Designing a nanobody against a DUF551 domain-containing protein

The target was a DUF551 domain-containing protein, possibly a single domain of it: MSEWISVKDRLPEVRRIVLAYDAQTNDINFAFRERGSGNFVDCNSDYYLNTITHWMPLPKPPKETNDEQN

The starting nanobody, numbered sequentially along its chain, was: QVQLQESGGGLVQPGGSLRLSCAASGYTFGIFSLNWVRQAPGEGREWVSGIITNYNIPYYADSVKGRFTIARDNVKNTLYLLMDSLKSDDTAVYYCARSTDSLFDIPYFQYWGQGTQVTVSS

Predicted complex (target, then binder):
Amino acid sequence: MSEWISVKDRLPEVRRIVLAYDAQTNDINFAFRERGSGNFVDCNSDYYLNTITHWMPLPKPPKETNDEQN
Amino acid sequence: QVQLQESGGGLVQPGGSLRLSCAASGYTFGIFSLNWVRQAPGEGREWVSGIITNYNIPYYADSVKGRFTIARDNVKNTLYLLMDSLKSDDTAVYYCARSTDSLFDIPYFQYWGQGTQVTVSS
């Protein structure tokens, strides 16, 4: 189950790179919220992403195989 | 524990090029950012560039876009900053710094190197 978070429920920290989803266009981008305005910025183009509806943290890599981390 | 050590600083003329290195040692599980931060004499720290390690997403301050390139060698566990078209404004101590997540701003950085001096002067 993916854990997409609605921007209506909470926003990510500013200057955290996340996956950002726009339900209007069905696009997913790597994005962050800029300091000051808090607007989502596309990491690739630097354009504002004005219609982001959901976000999620970047998925973490699999655990190291040598030792189990708990 | 995580340790960061910068090298490659020096004196260069305006318009010149320089490559900084940051050797990283120690291990932590998960996503983190590796970053370059600089501090000119009498000024605050300025974030320059960063990269998110597992995704290789580079990002740059506007002041250095098109002139600087951040790169990472995963085999050597080394971060690079390739600096071209250097100006006197680029004179600063350059630090390698690291967060524990995809956060890429100075307040989030937990691990810092000692710094390497870059001086751009004719």
């Amino acid at each position: 189950m993916s854990e997409w978070i609605s921007v209506k429920d909470r926003l990510p920290e500013v200057r955290r790179i996340v996956l950002a989803y726009d339900a209007q266009t069905n696009d997913i981008n790597f994005a962050f919220r800029e300091r000051g305005s808090g607007n989502f910025v596309d990491c690739n183009s630097d354009y504002y992403l004005n219609t982001i509806t959901h976000w999620m943290p970047l998925p973490k890599p699999p655990k190291e195989t040598n030792d189990e981390q708990n | 524990q995580v340790q960061l050590q910068e090298s490659g600083g020096g004196l260069v003329q305006p318009g010149g090029s320089l490559r900084l290195s940051c050797a990283a040692s120690g291990y932590t599980f998960g996503i983190f950012s590796l970053n370059w931060v600089r501090q000119a004499p009498g000024e605050g720290r300025e974030w320059v560039s960063g990269i998110i390690t597992n995704y290789n997403i580079p990002y740059y301050a506007d002041s250095v876009k098109g002139r600087f390139t951040i790169a990472r060698d995963n085999v050597k566990n080394t971060l690079y900053l390739l600096m071209d078209s250097l100006k006197s404004d680029d004179t600063a101590v350059y630090y390698c710094a690291r967060s524990t997540d995809s956060l890429f701003d100075i307040p989030y950085f937990q691990y810092w190197g000692q710094g390497t001096q870059v001086t751009v002067s004719s």

Every gain, loss or lack of change described here, like every structure, was computed rather than measured.

The first design combined Y55W in the nanobody's CDR2 loop with F104S in CDR3. Predicted affinity decreased sharply. Y55 had rested against target F30 and L58 and hydrogen-bonded to the backbone of P59. F104 had touched target R15, I17 and F32 while its backbone hydrogen-bonded to R15. The variant had no reliable placement on the target, and either the bulkier tryptophan or the small, polar serine could have been responsible.

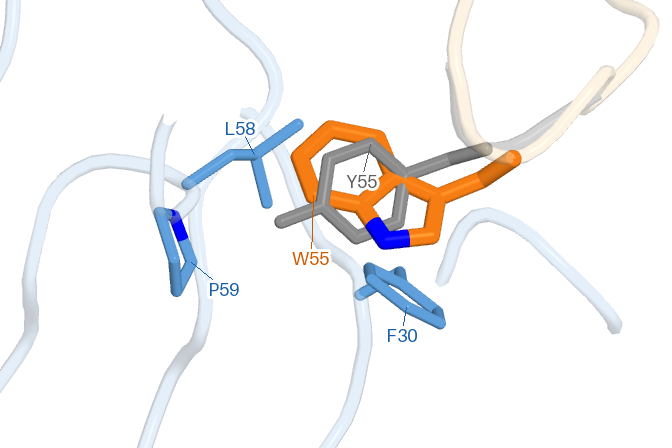
Y55W laid onto the earlier pose near target F30, L58 and P59, with the old side chain gray, the new one orange and target residues blue. Each close-up shows one of several predicted models, with close polar atoms joined by dashes; the text goes by what most predictions agree on, which may be fewer bonds.

Y59G, in CDR2, left predicted affinity about the same. The tyrosine had touched target F32 and hydrogen-bonded to D46, whereas glycine made no lasting contact. Binder S102 and F104 also lost some packing. The contacts do not explain why this cost so little, and the swap was not kept.

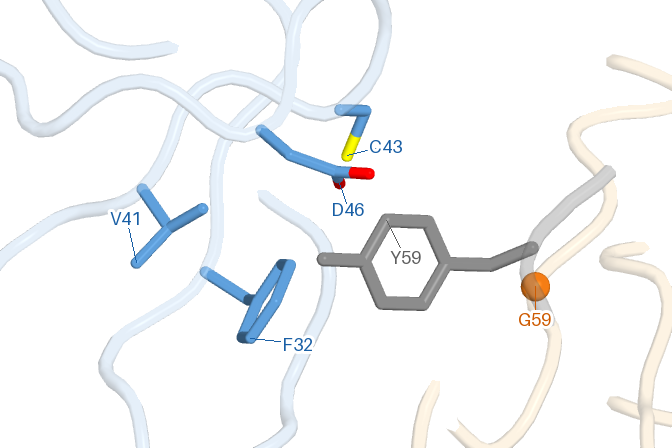
Y59G beside target F32, V41, C43 and D46.

Pairing D101W with F104Q in CDR3 gave a far poorer predicted binder. Tryptophan removed the charge behind a salt bridge to target R16, and glutamine put a polar group where a ring had met target I17 and F32. Either loss could have mattered, and no trustworthy pose emerged.

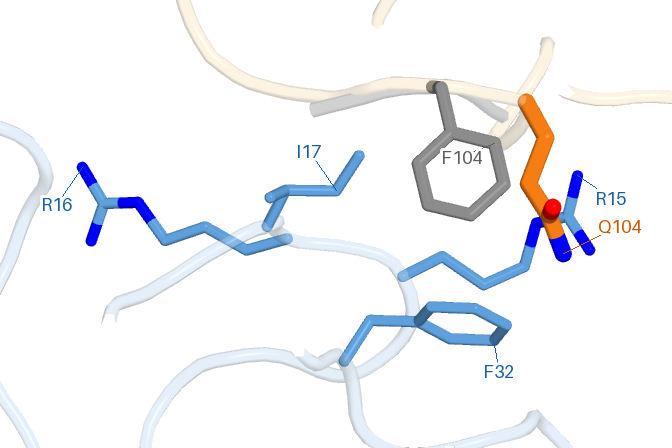
F104Q laid onto the earlier pose, with target R15, R16, I17 and F32.

With S102M alone, predicted affinity decreased steeply. This CDR3 serine had sat against target I17, making both a backbone-to-backbone hydrogen bond and one from its own hydroxyl. Methionine is longer and has no hydroxyl, so it probably suited this close approach badly, though its position was uncertain.

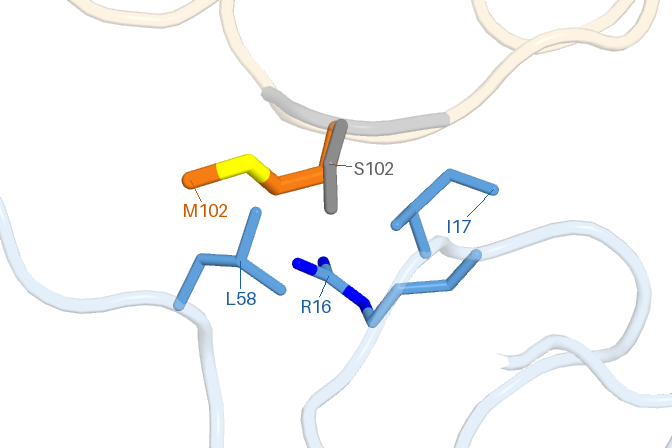
S102M near target R16, I17 and L58.

The next design carried F29Y and G30D in CDR1, and predicted affinity was essentially unchanged. Binder position 29 traded contact with target P61 for packing and a hydrogen bond with D67. The new aspartate formed a salt bridge to target K60, where glycine had made no steady contact. Such polar pairings compete with water, which may explain the lack of benefit. Neither swap was carried forward.

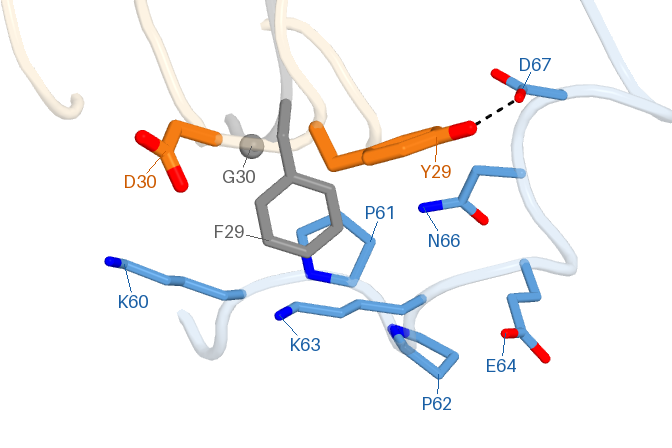
F29Y and G30D alongside target residues including K60, P61 and D67.

S102Y and Y108K, both in CDR3, produced a much poorer predicted binder. They removed the serine that fitted against target I17 and the tyrosine that hydrogen-bonded to the backbone of target V14. No dependable pose was found. Crowding at binder position 102 would agree with the methionine result, but the lysine may also have contributed.

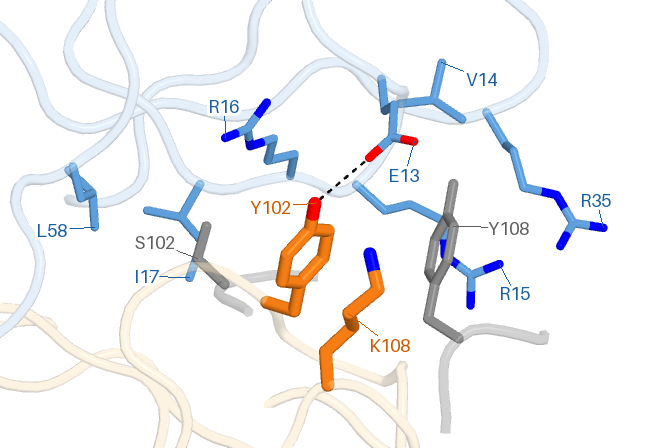
S102Y and Y108K with target E13 through I17, R35 and L58.

F104H on its own caused a large decrease in predicted affinity. Histidine kept a flat ring where phenylalanine had met target R15, I17 and F32, yet the complex could no longer be modelled with confidence. Its ring is more polar, which suggested that this patch needed a hydrophobic partner.

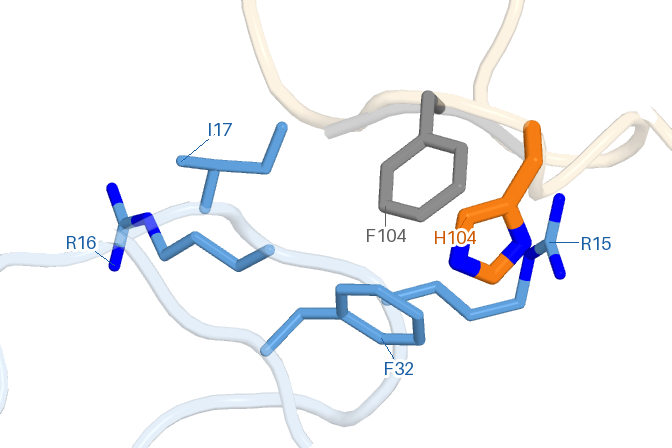
F104H superimposed on the earlier pose, near target R15, R16, I17 and F32.

Another single swap, F104D, also made a far poorer predicted binder. An acid might seem a natural partner for target R15 and R16, but no convincing pose emerged. Pulling a charge out of water to lie against target I17 and F32 was probably too costly.

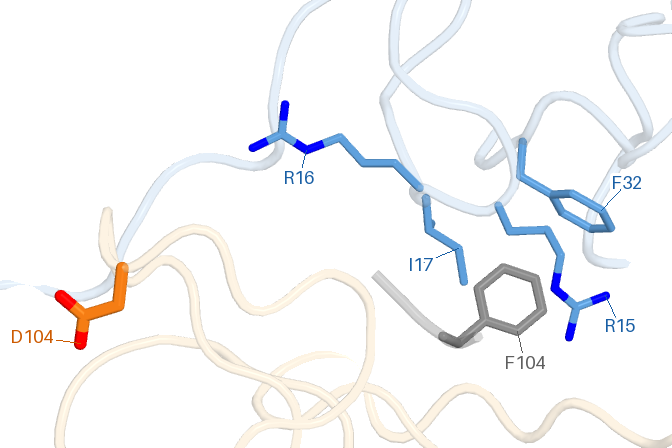
F104D laid onto the earlier pose, beside target R15, R16, I17 and F32.

When F29S in CDR1 was combined with I52F in CDR2, predicted affinity decreased. F29 had leaned on target P61, and I52 on target I17. Serine may have given up useful contact, or phenylalanine may have crowded I17, but the new contacts were too uncertain to tell.

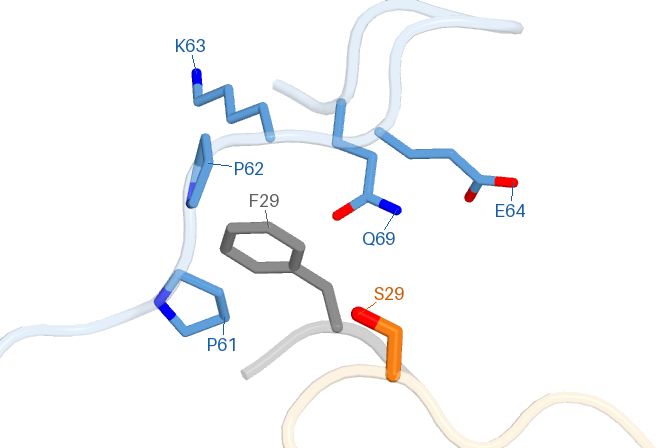
F29S superimposed on the earlier pose, with target P61 through E64 and Q69.

F104Y with Y108F yielded a poorer predicted binder. One swap added a hydroxyl to the ring facing target I17 and F32, and the other removed the hydroxyl available to bond with the backbone of target V14. Either small change could have hurt, and the variant's placement was unresolved.

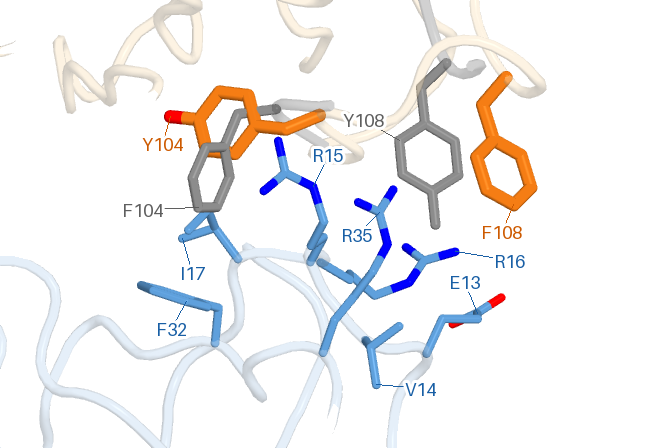
F104Y and Y108F among target E13 through I17, F32 and R35.

S102T was then tried with F104D, and predicted affinity decreased greatly. Both swaps altered side chains that had touched target I17, and no reliable pose remained. Since F104D had done similar damage alone, this said little about threonine. The starting nanobody was still the best design so far.

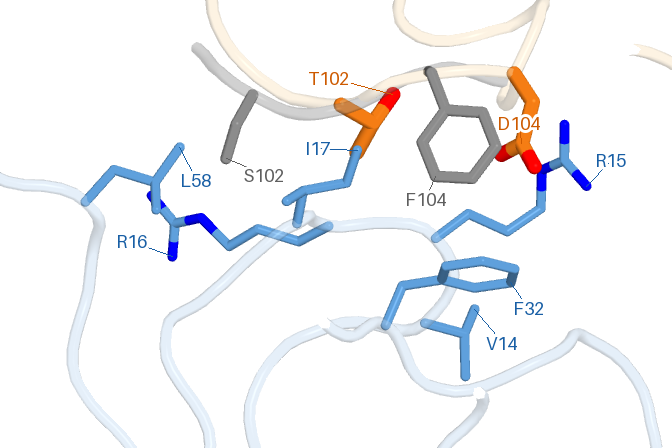
F104D and S102T laid onto the earlier pose, with target V14 through I17, F32 and L58.

N54I, in CDR2, increased predicted affinity. Both side chains touched target P61, but isoleucine offers a nonpolar surface that plausibly suited the proline ring better than an amide did. Neighbouring binder Y55 gained packing against target P59. Binder D62 also came near target D46, a pairing of like charges that did not cancel the gain. This became the best design so far.

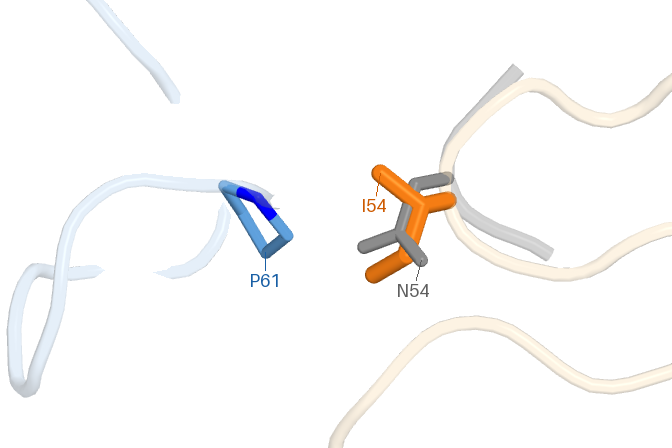
N54I next to target P61.

Adding I57V to the N54I design made a much poorer predicted binder. In CDR2, I57 had reached target I17, F30 and C43. Valine, one carbon smaller, kept F30 and C43 but lost I17, and binder framework residue W47 lost contact with target R15. The extra carbon appeared to complete a snug hydrophobic fit.

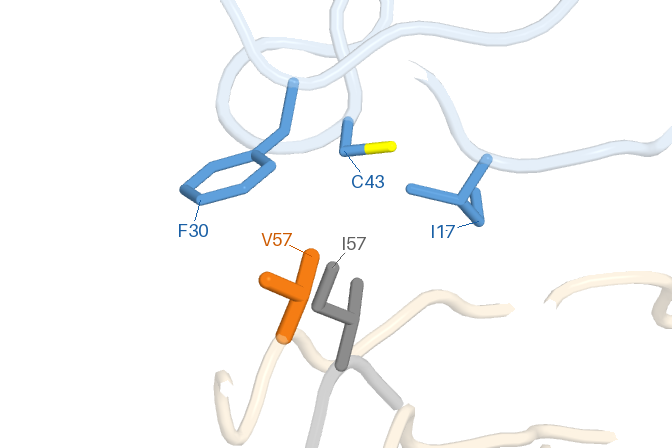
I57V with target I17, F30 and C43.

I57V together with L103I in CDR3 decreased predicted affinity relative to the N54I design, though less severely. Valine again fell short of target I17, and binder S102 and F104 lost some packing. I103 touched target R15 as well as the R16 that leucine had contacted, which may have partly compensated. Neither swap was kept.

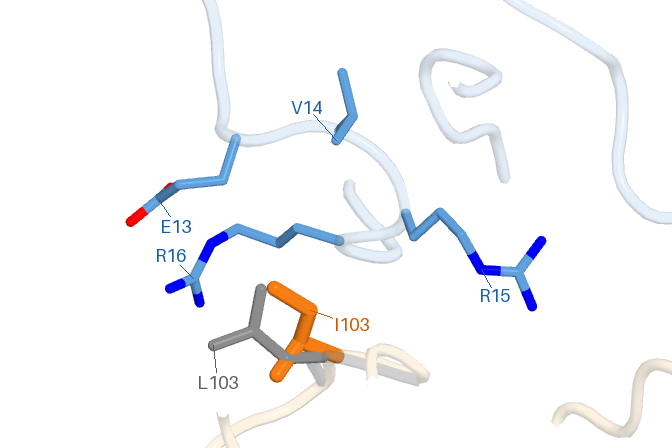
L103I beside target E13, V14, R15 and R16.

Two CDR3 swaps, T100D and F104I, turned the N54I design into a better predicted binder. I104 preserved the backbone hydrogen bonds to target R15 and the packing against R15 and I17, although it did not reach F32. An aromatic ring was apparently unnecessary here if the side chain stayed hydrophobic. Neither residue at binder position 100 made a lasting contact, though aspartate might have complemented the target's arginines from a distance. The gain could not be assigned to either swap, and both were carried forward.

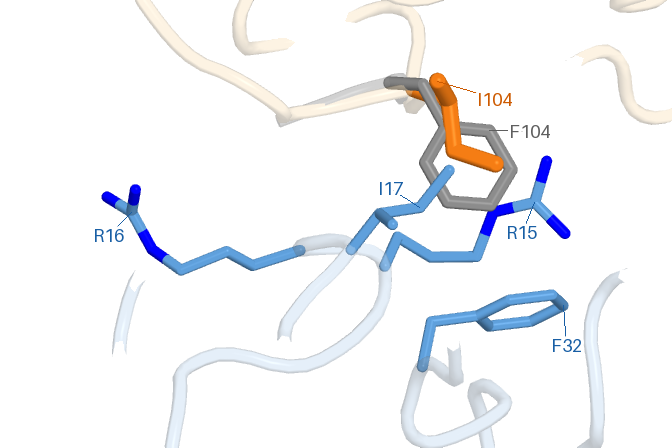
F104I with target R15, R16, I17 and F32.

On that background, L103F increased predicted affinity. Leucine had touched target R16, whereas phenylalanine lay against both R16 and E13, and binder I104 gained contact with target F32. The broad ring probably covered more of those long, charged side chains and may have helped seat its neighbour. The swap was kept.

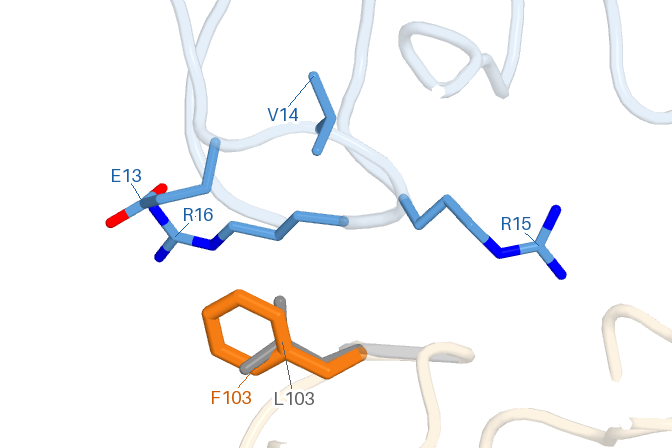
L103F near target E13, V14, R15 and R16.

The best design overall carried N54I, T100D, L103F and F104I, and was a far better predicted binder than the start, with a confidently modelled interface: QVQLQESGGGLVQPGGSLRLSCAASGYTFGIFSLNWVRQAPGEGREWVSGIITIYNIPYYADSVKGRFTIARDNVKNTLYLLMDSLKSDDTAVYYCARSDDSFIDIPYFQYWGQGTQVTVSS

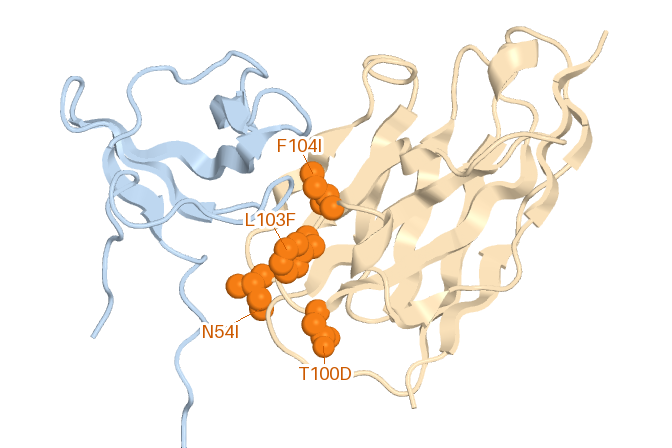
The final complex, with the target pale blue, the binder pale orange and side chains that differ from the start as orange spheres.

Taken together, the predictions favored a binder that paired its CDR3 backbone with target R15 and I17 and surrounded those hydrogen bonds with well-fitted side chains. Binder position 102 did best as serine. Position 103 favored phenylalanine against target E13 and R16, and position 104 a fully nonpolar residue, isoleucine or phenylalanine, against target I17 and F32. Binder D101 and D105 flanked them with salt bridges to target R16 and R35, though neither was tested alone.

In CDR2, the predictions favored isoleucine at position 57 to span target I17, F30 and C43. They also preferred isoleucine at 54, although its contact with target P61 did not persist in the final model. Binder I52 stayed against target I17, and Y55 against target F30, L58 and P59, while binder positions 29, 30 and 59 tolerated the swaps tried. The changes to avoid, by these predictions, were polar or charged side chains at 104, bulky ones at 102 and a shorter one at 57.